# An antibody Fv against a PABC domain

The target is a PABC domain-containing protein from Ranunculales, possibly just one domain of it: MLGEQLYPLVKNIEHDYAGKITGMLLEMDKTEVLHLIESPDALKRKVSEAMDVLQRAGSGTDAADQLGSLSLN

The starting design is an antibody Fv, with heavy-chain (VH) and light-chain (VL) variable domains: VH: QVQLVQSGAEVKKPGASVKVSCKASGYTFTDHSMNWVRQAPGQGLEWIGWINPDSGKTKYNEKFKGRVTMTRDTSISTAYMELSRLRSDDTAVYYCATTIVEGDGVFYYWGQGTLVTVSS VL: DIQMTQSPSSLSASVGDRVTITCKASQNIENVLAWFQQKPGKAPKALIYSASILVSGVPSRFSGSGSGTDFTLTISSLQPEDFATYYCQQDLESPDTFGQGTKLEIK

The predicted pose of the binder on its target:
């Protein structure tokens, strides 16, 4: 349910990595995810953070695992 | 309400370029991506690409890479799609489209379409 | 690229009929599939997103189902205004791709 609302919002910001980023964000606390769904500016910042994690991980095949172990939650 | 109003029909010769505009109103332009989709006469829909109006980041269908440029002007809430080195099989109706999430609903809006005719 | 194959290519039916249109993806697209209706001379109109969620304002006779690679659009009781061409679309992976369309004609 939250993923179905979050995915199109992430897709508005990042086209190619929308699925990976949505998966990374859904591992966060549900209260924070709900806030992201309701706040475009907060979502843009969090997606940018997720993209930074993906870029540091190289081609990004393990980005979801790295995000789960980093400060992004 | 949300509205996407596109520029008028164009007639072009092979080798020319065309730039189609899409003026958005009724929503925060920079919060929602803009997609461009075309439809040749009697044919189906074909995705051309996508732009994030906030960042200006783009993604193009590889079929059009090197011939398409998508831009925007946030001061007038307008997106642009330019296609160069036109050929006759680029004759199509070109649409802009956006997806808006409000509450728990997802909404799709399309411009009225712009016919681009490429003929000698 | 993910190919989207619709069946049938065209269909004739009567008012009140139950109509089913299918869409098959060449690889797993989870539930990231939308259905669109297009009438002649008009832009497409979204009916369903996330495979099964009805777009607000769309009549409840429209429904969607499926996940993975096989998806279905159903019209439970066909109305005269449902004469149109129907397209499925995936937007999980770039490039976004559409099915080739299903033309629904009313007898």
């Amino acid at each position: 349910m939250l993923g179905e609302q979050l995915y199109p919002l992430v897709k508005n910001i990042e086209h190619d990595y929308a699925g990976k980023i949505t998966g990374m964000l859904l591992e966060m606390d549900k209260t924070e995810v709900l806030h992201l769904i309701e706040s475009p500016d907060a979502l843009k910042r969090k997606v940018s953070e997720a993209m930074d994690v993906l870029q540091r991980a190289g081609s990004g095949t393990d980005a979801a695992d790295q995000l789960g172990s980093l400060s992004l939650n | 309400q949300v509205q996407l109003v596109q520029s008028g029909a164009e007639v072009k010769k092979p080798g020319a370029s065309v730039k189609v505009s899409c003026k958005a109103s009724g929503y925060t332009f920079t919060d929602h991506s803009m997609n461009w989709v075309r439809q040749a006469p009697g044919q189906g829909l074909e995705w051309i690409g996508w732009i994030n109006p906030d960042s200006g980041k783009t993604k193009y269908n590889e079929k059009f890479k090197g011939r398409v440029t998508m831009t925007r002007d946030t001061s007038i809430s307008t997106a642009y799609m330019e296609l160069s080195r036109l050929r006759s099989d680029d004759t199509a109706v070109y649409y802009c489209a956006t997806t808006i999430v409000e509450g728990d609903g997802v909404f799709y809006y399309w411009g009225q379409g712009t016919l681009v005719t490429v003929s000698s | 690229d993910i190919q989207m194959t619709q069946s049938p290519s065209s269909l004739s039916a009567s008012v009140g009929d139950r109509v089913t249109i299918t869409c098959k993806a060449s690889q797993n697209i989870e539930n990231v599939l939308a259905w669109f209706q297009q009438k002649p001379g008009k832009a497409p109109k979204a009916l369903i997103y996330s495979a099964s969620i009805l777009v607000s304002g769309v009549p409840s006779r429209f429904s969607g189902s499926g996940s993975g690679t096989d998806f279905t659009l159903t019209i439970s009781s066909l109305q005269p205004e449902d004469f149109a061409t129907y397209y499925c679309q995936q937007d999980l992976e770039s490039p976004d791709t559409f099915g080739q369309g299903t033309k629904l004609e009313i007898k």

Residues are numbered sequentially along each chain, and those not labelled heavy-chain or light-chain belong to the target. The site includes a helical stretch from Glu4 to Ile13, a loop formed by Glu14, His15 and Asp16, and a second helical patch bearing Pro40, Asp41 and Lys44. Every structure and outcome here comes from computation, and no affinity has been measured.

Each candidate is made from the best design so far and compared with it. Its swaps are carried forward only if it takes the lead.

## The CDR-L3 and CDR-H1 loops

For the light-chain D96E variant, the predicted binding affinity declines sharply. Light-chain Asp96, in CDR-L3, forms a salt bridge with Lys11 and a hydrogen bond to His15. With glutamate there, the complex cannot be modelled reliably. The charge is unchanged, so the likely difficulty is reach: an extra methylene may carry the carboxylate past the point where it can serve both partners.

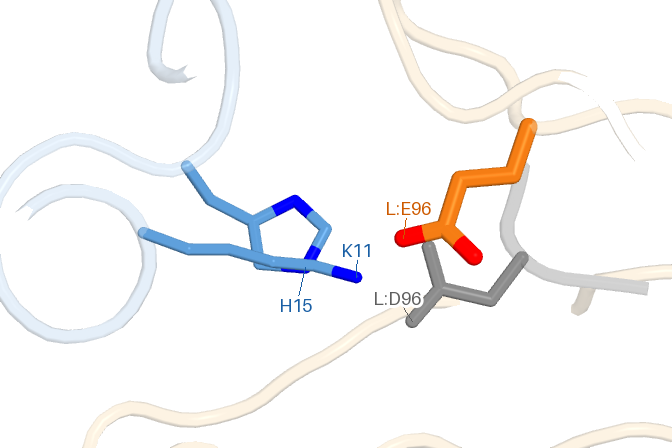
Light-chain D96E is shown with Lys11 and His15, with the old side chain gray, the new one orange and target residues blue, as in all the close-ups. Each close-up shows one of several predicted models, with close polar atoms joined by dashes; the text counts only contacts that most of the models share.

Given heavy-chain H32K, predicted binding to the target drops. In CDR-H1, heavy-chain His32 hydrogen-bonds to Asn12, whereas lysine only rests against that residue. A long, flexible, charged side chain may be an awkward fit beside this neutral amide.

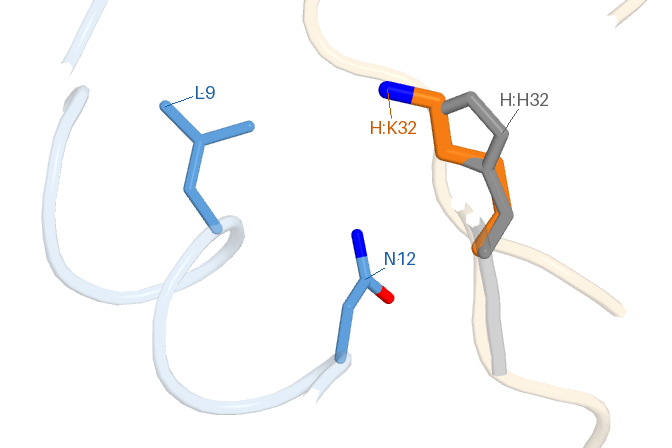
Heavy-chain H32K is shown with the target's Leu9 and Asn12.

Should light-chain S94I and D96V be made together, recognition of the target is expected to deteriorate severely. Light-chain Ser94, also in CDR-L3, only grazes His15 and Asp16, and the candidate yields no dependable binding arrangement. Valine cannot replace the polar bonds from light-chain Asp96 to Lys11 and His15, and isoleucine adds hydrophobic bulk beside a polar loop. Either swap could be responsible.

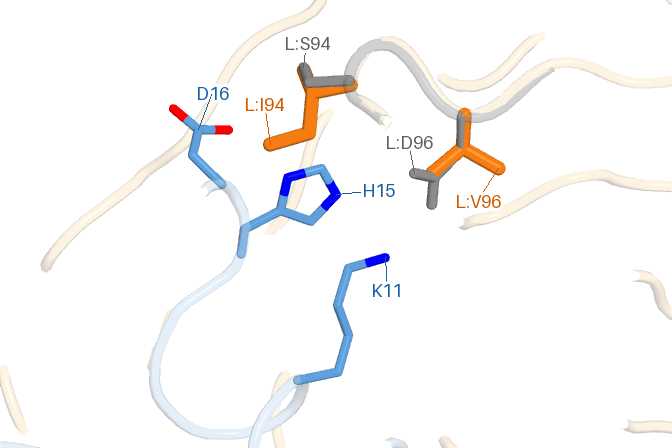
Light-chain S94I and D96V are laid onto the earlier design's pose, beside Lys11, His15 and Asp16.

For predicted binding, the pairing of heavy-chain D31S and D104T is highly detrimental. Heavy-chain Asp31, in CDR-H1, lies against Pro40 and forms a salt bridge with Lys44, although it also sits near the like-charged Asp41. Heavy-chain Asp104, in CDR-H3, merely brushes Gln5. The candidate has no trustworthy modelled position on the target. Losing the attraction to Lys44 may cost more than relieving the repulsion from Asp41 saves, but the second swap leaves that uncertain.

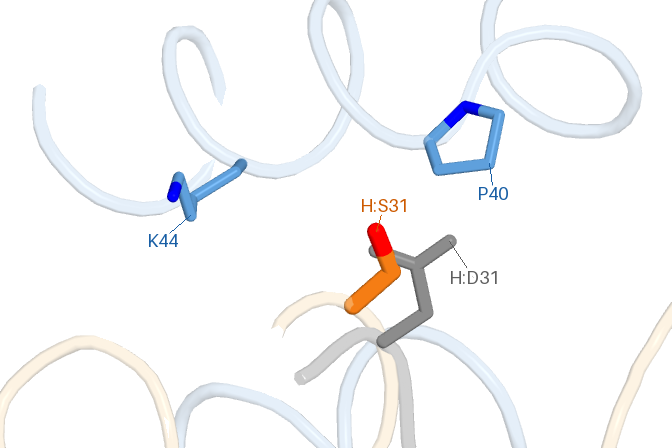
Heavy-chain D31S is shown with the target's Pro40 and Lys44.

With light-chain D96W in place, the binder is predicted to fall far short of the best design so far. Again, no reliable complex emerges. Tryptophan puts a large, uncharged ring system where a small carboxylate engages Lys11 and His15. Taken with the glutamate result, this suggests that the position needs both a negative charge and a short side chain.

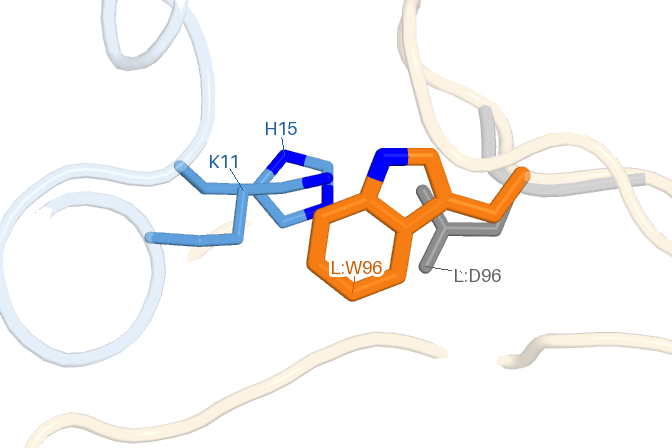
Light-chain D96W is laid onto the earlier design's pose, beside Lys11 and His15.

## Around the heavy-chain loops

The heavy-chain N52E and D104E form of the binder is modelled as gripping the target far less tightly. Heavy-chain Asn52, in CDR-H2, hydrogen-bonds to the backbone of Ile13, while heavy-chain Asp104 has only its marginal contact with Gln5. The candidate cannot be placed with confidence. Glutamate lacks asparagine's amide hydrogen-bond donor and would bring negative charge near Glu14. That is a plausible cause, though the two swaps are not tested separately.

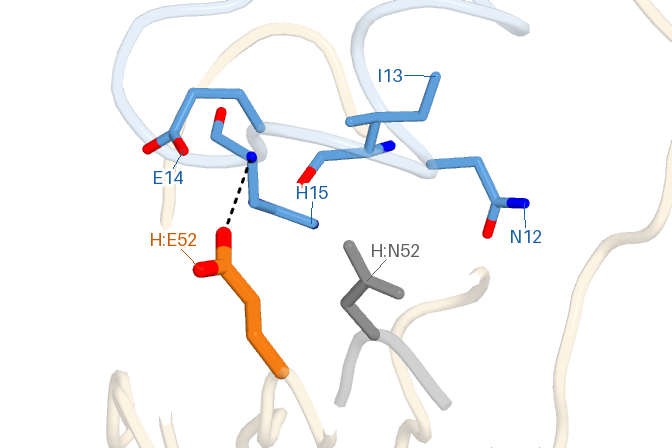
Heavy-chain N52E is shown with Asn12, Ile13, Glu14 and His15 of the target.

For the heavy-chain S55N variant, the computed affinity improves. Neither serine nor asparagine at this CDR-H2 position keeps a steady contact with the target, so the contacts do not explain the gain. Asparagine often suits tight turns and might steady the loop, but that is conjecture. The swap is carried forward.

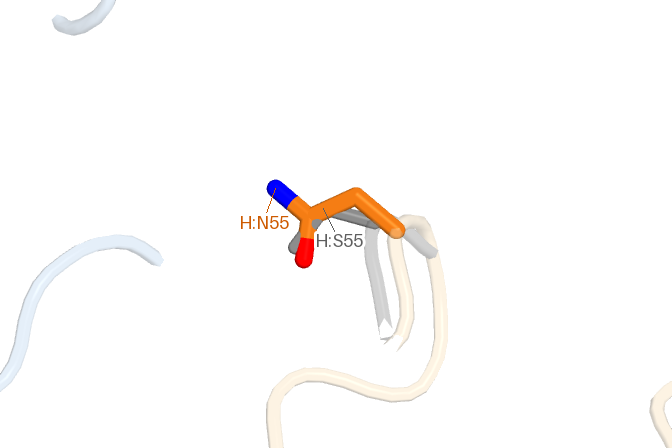
Heavy-chain S55N is shown with no target residue close enough to be drawn.

Given heavy-chain H32N, predicted binding rises. Asparagine preserves the hydrogen bond that histidine makes to Asn12, and the backbone of heavy-chain Thr99, in CDR-H3, now hydrogen-bonds to Asn12 as well. A compact polar side chain may let the neighbouring loops settle around that residue in a way the longer lysine does not. H32N joins S55N in the best design so far.

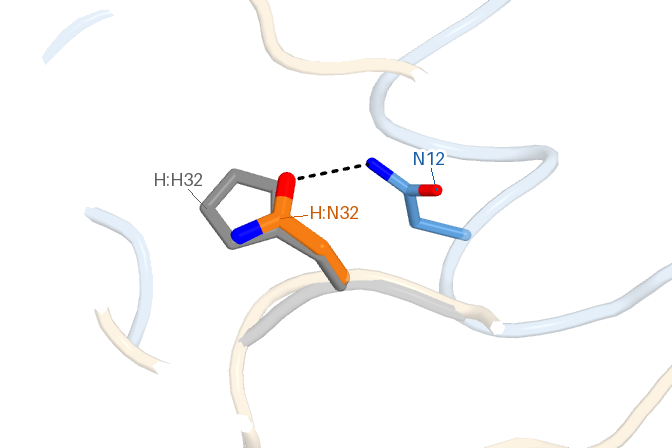
Heavy-chain H32N is shown with the target's Asn12.

Should heavy-chain D54T and light-chain Y49W be made, recognition of the target is predicted to worsen greatly. In CDR-H2, heavy-chain Asp54 lies against Lys44 and forms a salt bridge with it, while threonine offers only a hydrogen bond. At light-chain framework position 49, tyrosine scarcely reaches Glu4. Tryptophan does press against it, but light-chain Ser50 and Ile53 lose their own contact with Glu4. The larger ring may displace its neighbours, and the lost charge pair may add to the cost; their shares cannot be separated.

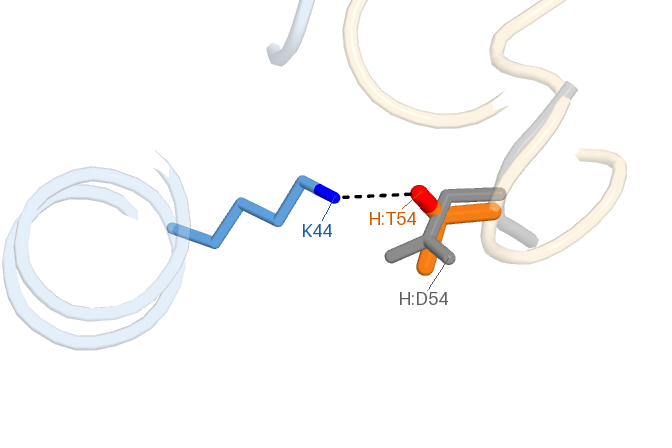
Heavy-chain D54T is shown with the target's Lys44.

For predicted binding, the combination of heavy-chain P53T and D104G is beneficial. Position 53, in CDR-H2, has no steady target contact as proline or threonine, and glycine at 104 skims Gln5 just as aspartate does. The gains appear elsewhere in CDR-H3, where heavy-chain Val101 now packs against Gln5 and heavy-chain Val106 against Pro8. Glycine's flexibility might let this loop lie closer to the helix, although threonine could also contribute. Both swaps are kept.

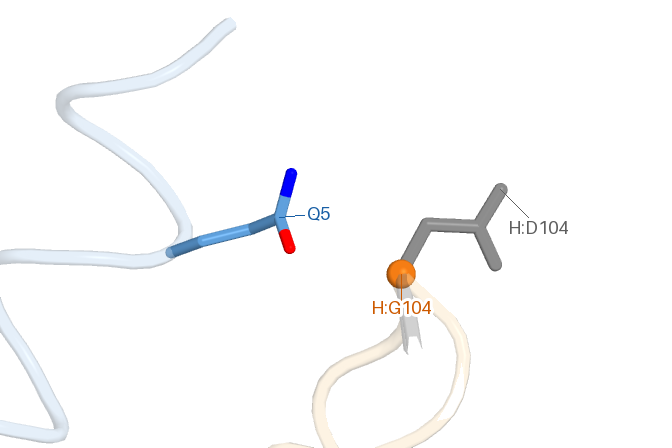
Heavy-chain D104G is shown with the target's Gln5.

With heavy-chain D54F and G104E in place, the binder is expected to underperform the best design so far. Phenylalanine lies against Lys44 but cannot form aspartate's salt bridge. Glutamate at 104 still makes only glancing contact with Gln5, and heavy-chain Val101 loses its packing there. The result is consistent with a preference for an acid at 54, for glycine at 104, or for both.

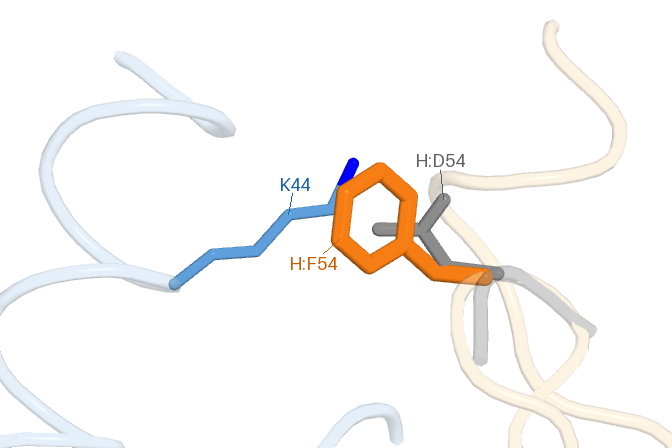
Heavy-chain D54F is shown with the target's Lys44.

The heavy-chain N32Q form is predicted to hold the target much less tightly. In the best design so far, heavy-chain Asn32 now only brushes Asn12. Glutamine makes a hydrogen bond to it, and light-chain Asp91 gains packing against Lys11, so the contacts alone do not account for the decline. Across the residues tried at 32, short asparagine fares best and the long, flexible lysine and glutamine fare poorly. Fit seems to matter more than the presence of a hydrogen bond.

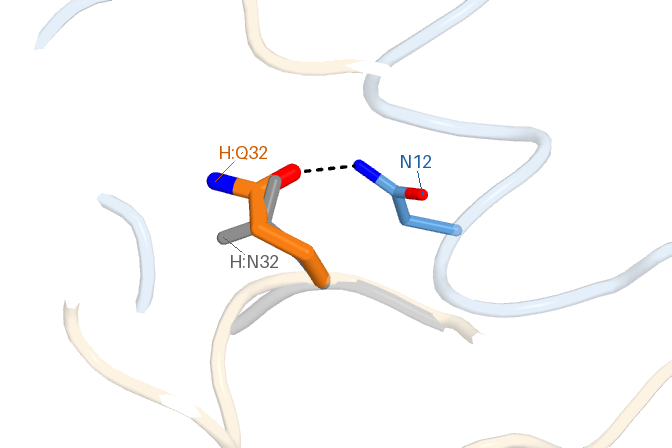
Heavy-chain N32Q is shown with the target's Asn12.

## The surfaces facing His15, Lys44 and Asn12

For the light-chain S94K variant, the predicted affinity falls steeply. Serine sits at the edge of contact with His15 and Asp16, and with lysine there is no credible modelled complex. A positive charge might seem a good match for Asp16, but heavy-chain Lys59 already pairs with that residue. Another long side chain may simply crowd the space.

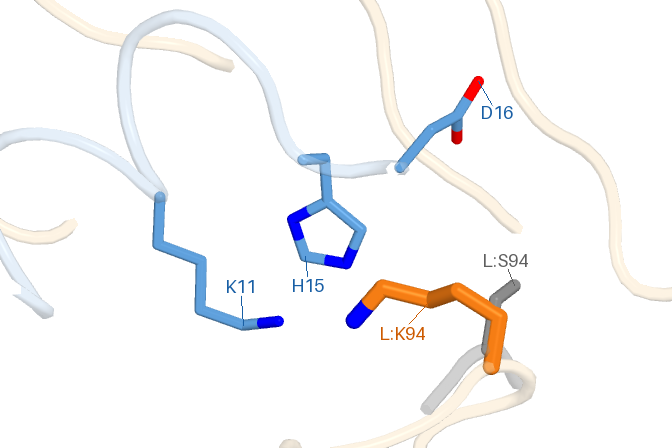
Light-chain S94K is shown with Lys11, His15 and Asp16 of the target.

Given heavy-chain D31W and light-chain Y49E, computed binding drops a long way. Tryptophan retains the packing against Pro40 and removes the like charge near Asp41, but it gives up the salt bridge to Lys44. The backbone hydrogen bond from heavy-chain Thr30 to Lys44 also disappears, as does the packing of heavy-chain Val101 against Gln5. Glutamate at light-chain 49 loses tyrosine's faint contact with Glu4, perhaps through repulsion, although light-chain Asn31 gains a hydrogen bond to that residue. A weaker hold on Lys44 is a reasonable explanation, but neither swap is isolated.

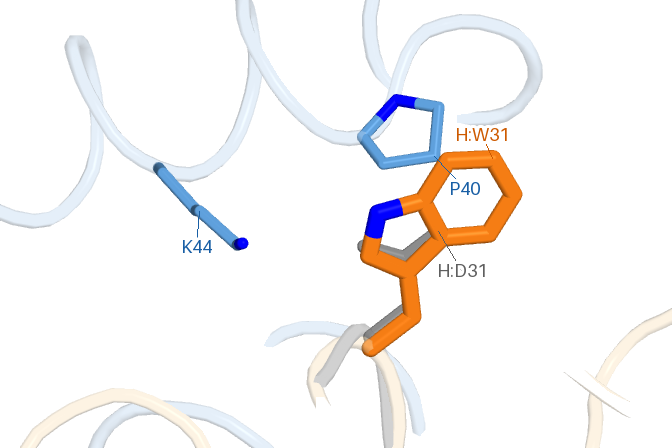
Heavy-chain D31W is shown with the target's Pro40 and Lys44.

Should light-chain S94L be made, predicted recognition of the target deteriorates greatly. Leucine packs against His15 and Asp16, which serine hardly reaches, and light-chain Asp91 gains packing against Lys11. However, heavy-chain Lys59 loses its contact with His15, and the backbone of heavy-chain Thr99 no longer bonds to Asn12. Added bulk appears to disturb the existing fit, an interpretation that also suits the lysine and isoleucine candidates.

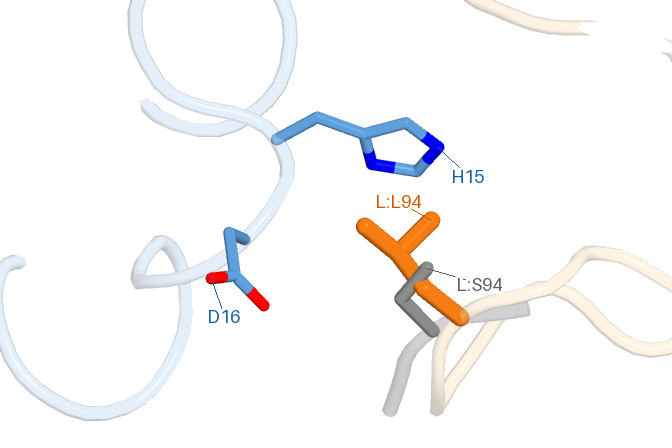
Light-chain S94L is shown with the target's His15 and Asp16.

For modelled binding, heavy-chain S33Y is strongly detrimental. Heavy-chain Ser33, in CDR-H1, nestles against Asn12 and hydrogen-bonds to it through both backbone and side chain. With tyrosine, no reliable complex is found. Tyrosine also carries a hydroxyl, but at the far end of a ring that probably cannot fit so close to the target.

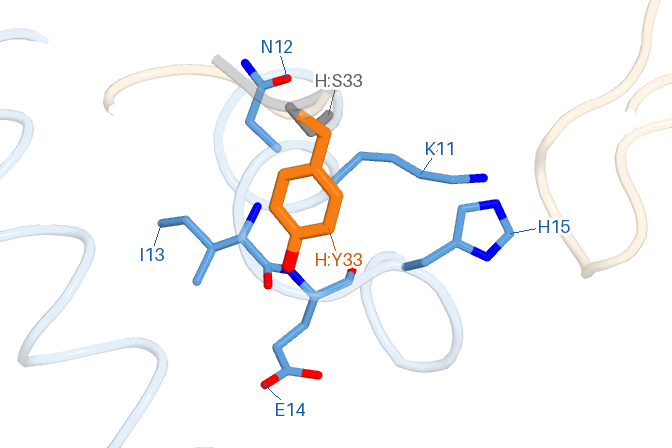
Heavy-chain S33Y is laid onto the earlier design's pose, beside Lys11, Asn12, Ile13, Glu14 and His15.

## The resulting design

The best design overall carries heavy-chain H32N, P53T, S55N and D104G, with the light chain unchanged: VH: QVQLVQSGAEVKKPGASVKVSCKASGYTFTDNSMNWVRQAPGQGLEWIGWINTDNGKTKYNEKFKGRVTMTRDTSISTAYMELSRLRSDDTAVYYCATTIVEGGGVFYYWGQGTLVTVSS VL: DIQMTQSPSSLSASVGDRVTITCKASQNIENVLAWFQQKPGKAPKALIYSASILVSGVPSRFSGSGSGTDFTLTISSLQPEDFATYYCQQDLESPDTFGQGTKLEIK

It is predicted to bind far better than the starting design, and its interface is modelled with confidence.

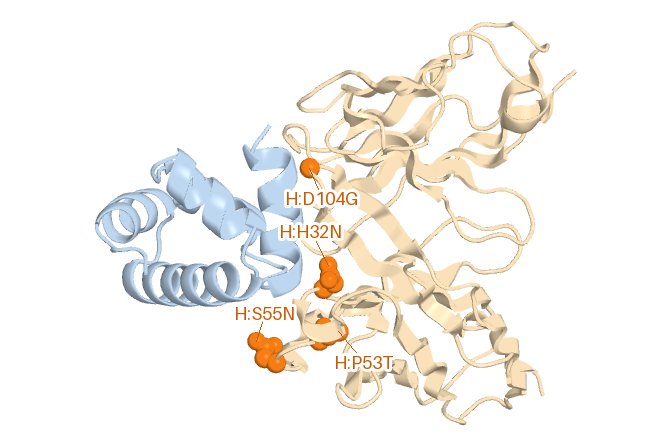
The whole final complex is shown with the target pale blue, the binder pale orange and the side chains that differ from the start as orange spheres.

## What the target asks of a binder

The predictions favor charge pairing across the site. Light-chain Asp91 and Asp96 engage Lys11, with position 96 apparently needing aspartate's exact length. Heavy-chain Asp31 and Asp54 engage Lys44, though the evidence for keeping them comes only from paired swaps. Heavy-chain Lys57 and Lys59 complement Glu14 and Asp16.

Around Asn12, the predictions favor small polar residues: serine at heavy-chain 33 and asparagine at heavy-chain 32, with room for the backbone of heavy-chain Thr99 to approach. Heavy-chain Asn52 supplies an amide for the Ile13 backbone.

Packing completes the modelled interface. Heavy-chain Trp47 and Trp50 meet His15, with Trp50 also covering Ile13 and Glu14. Heavy-chain Val101 and Val106 lie along the helix around Pro8, while light-chain Val32 meets Tyr7 and light-chain Ser50 and Ile53 meet Glu4. These positions are not varied, so their preferences remain untested. At the margins, the predictions favor heavy-chain Asn55, and heavy-chain Thr53 and Gly104 as a pair.

The changes to avoid are long side chains at heavy-chain 32, bulk at heavy-chain 33 or light-chain 94, replacement of light-chain Asp96, and probably loss of the acids facing Lys44. Here a new contact at the swapped position is a poor guide to predicted affinity, and the favored designs are those that leave the established charge pairs and loop packing intact.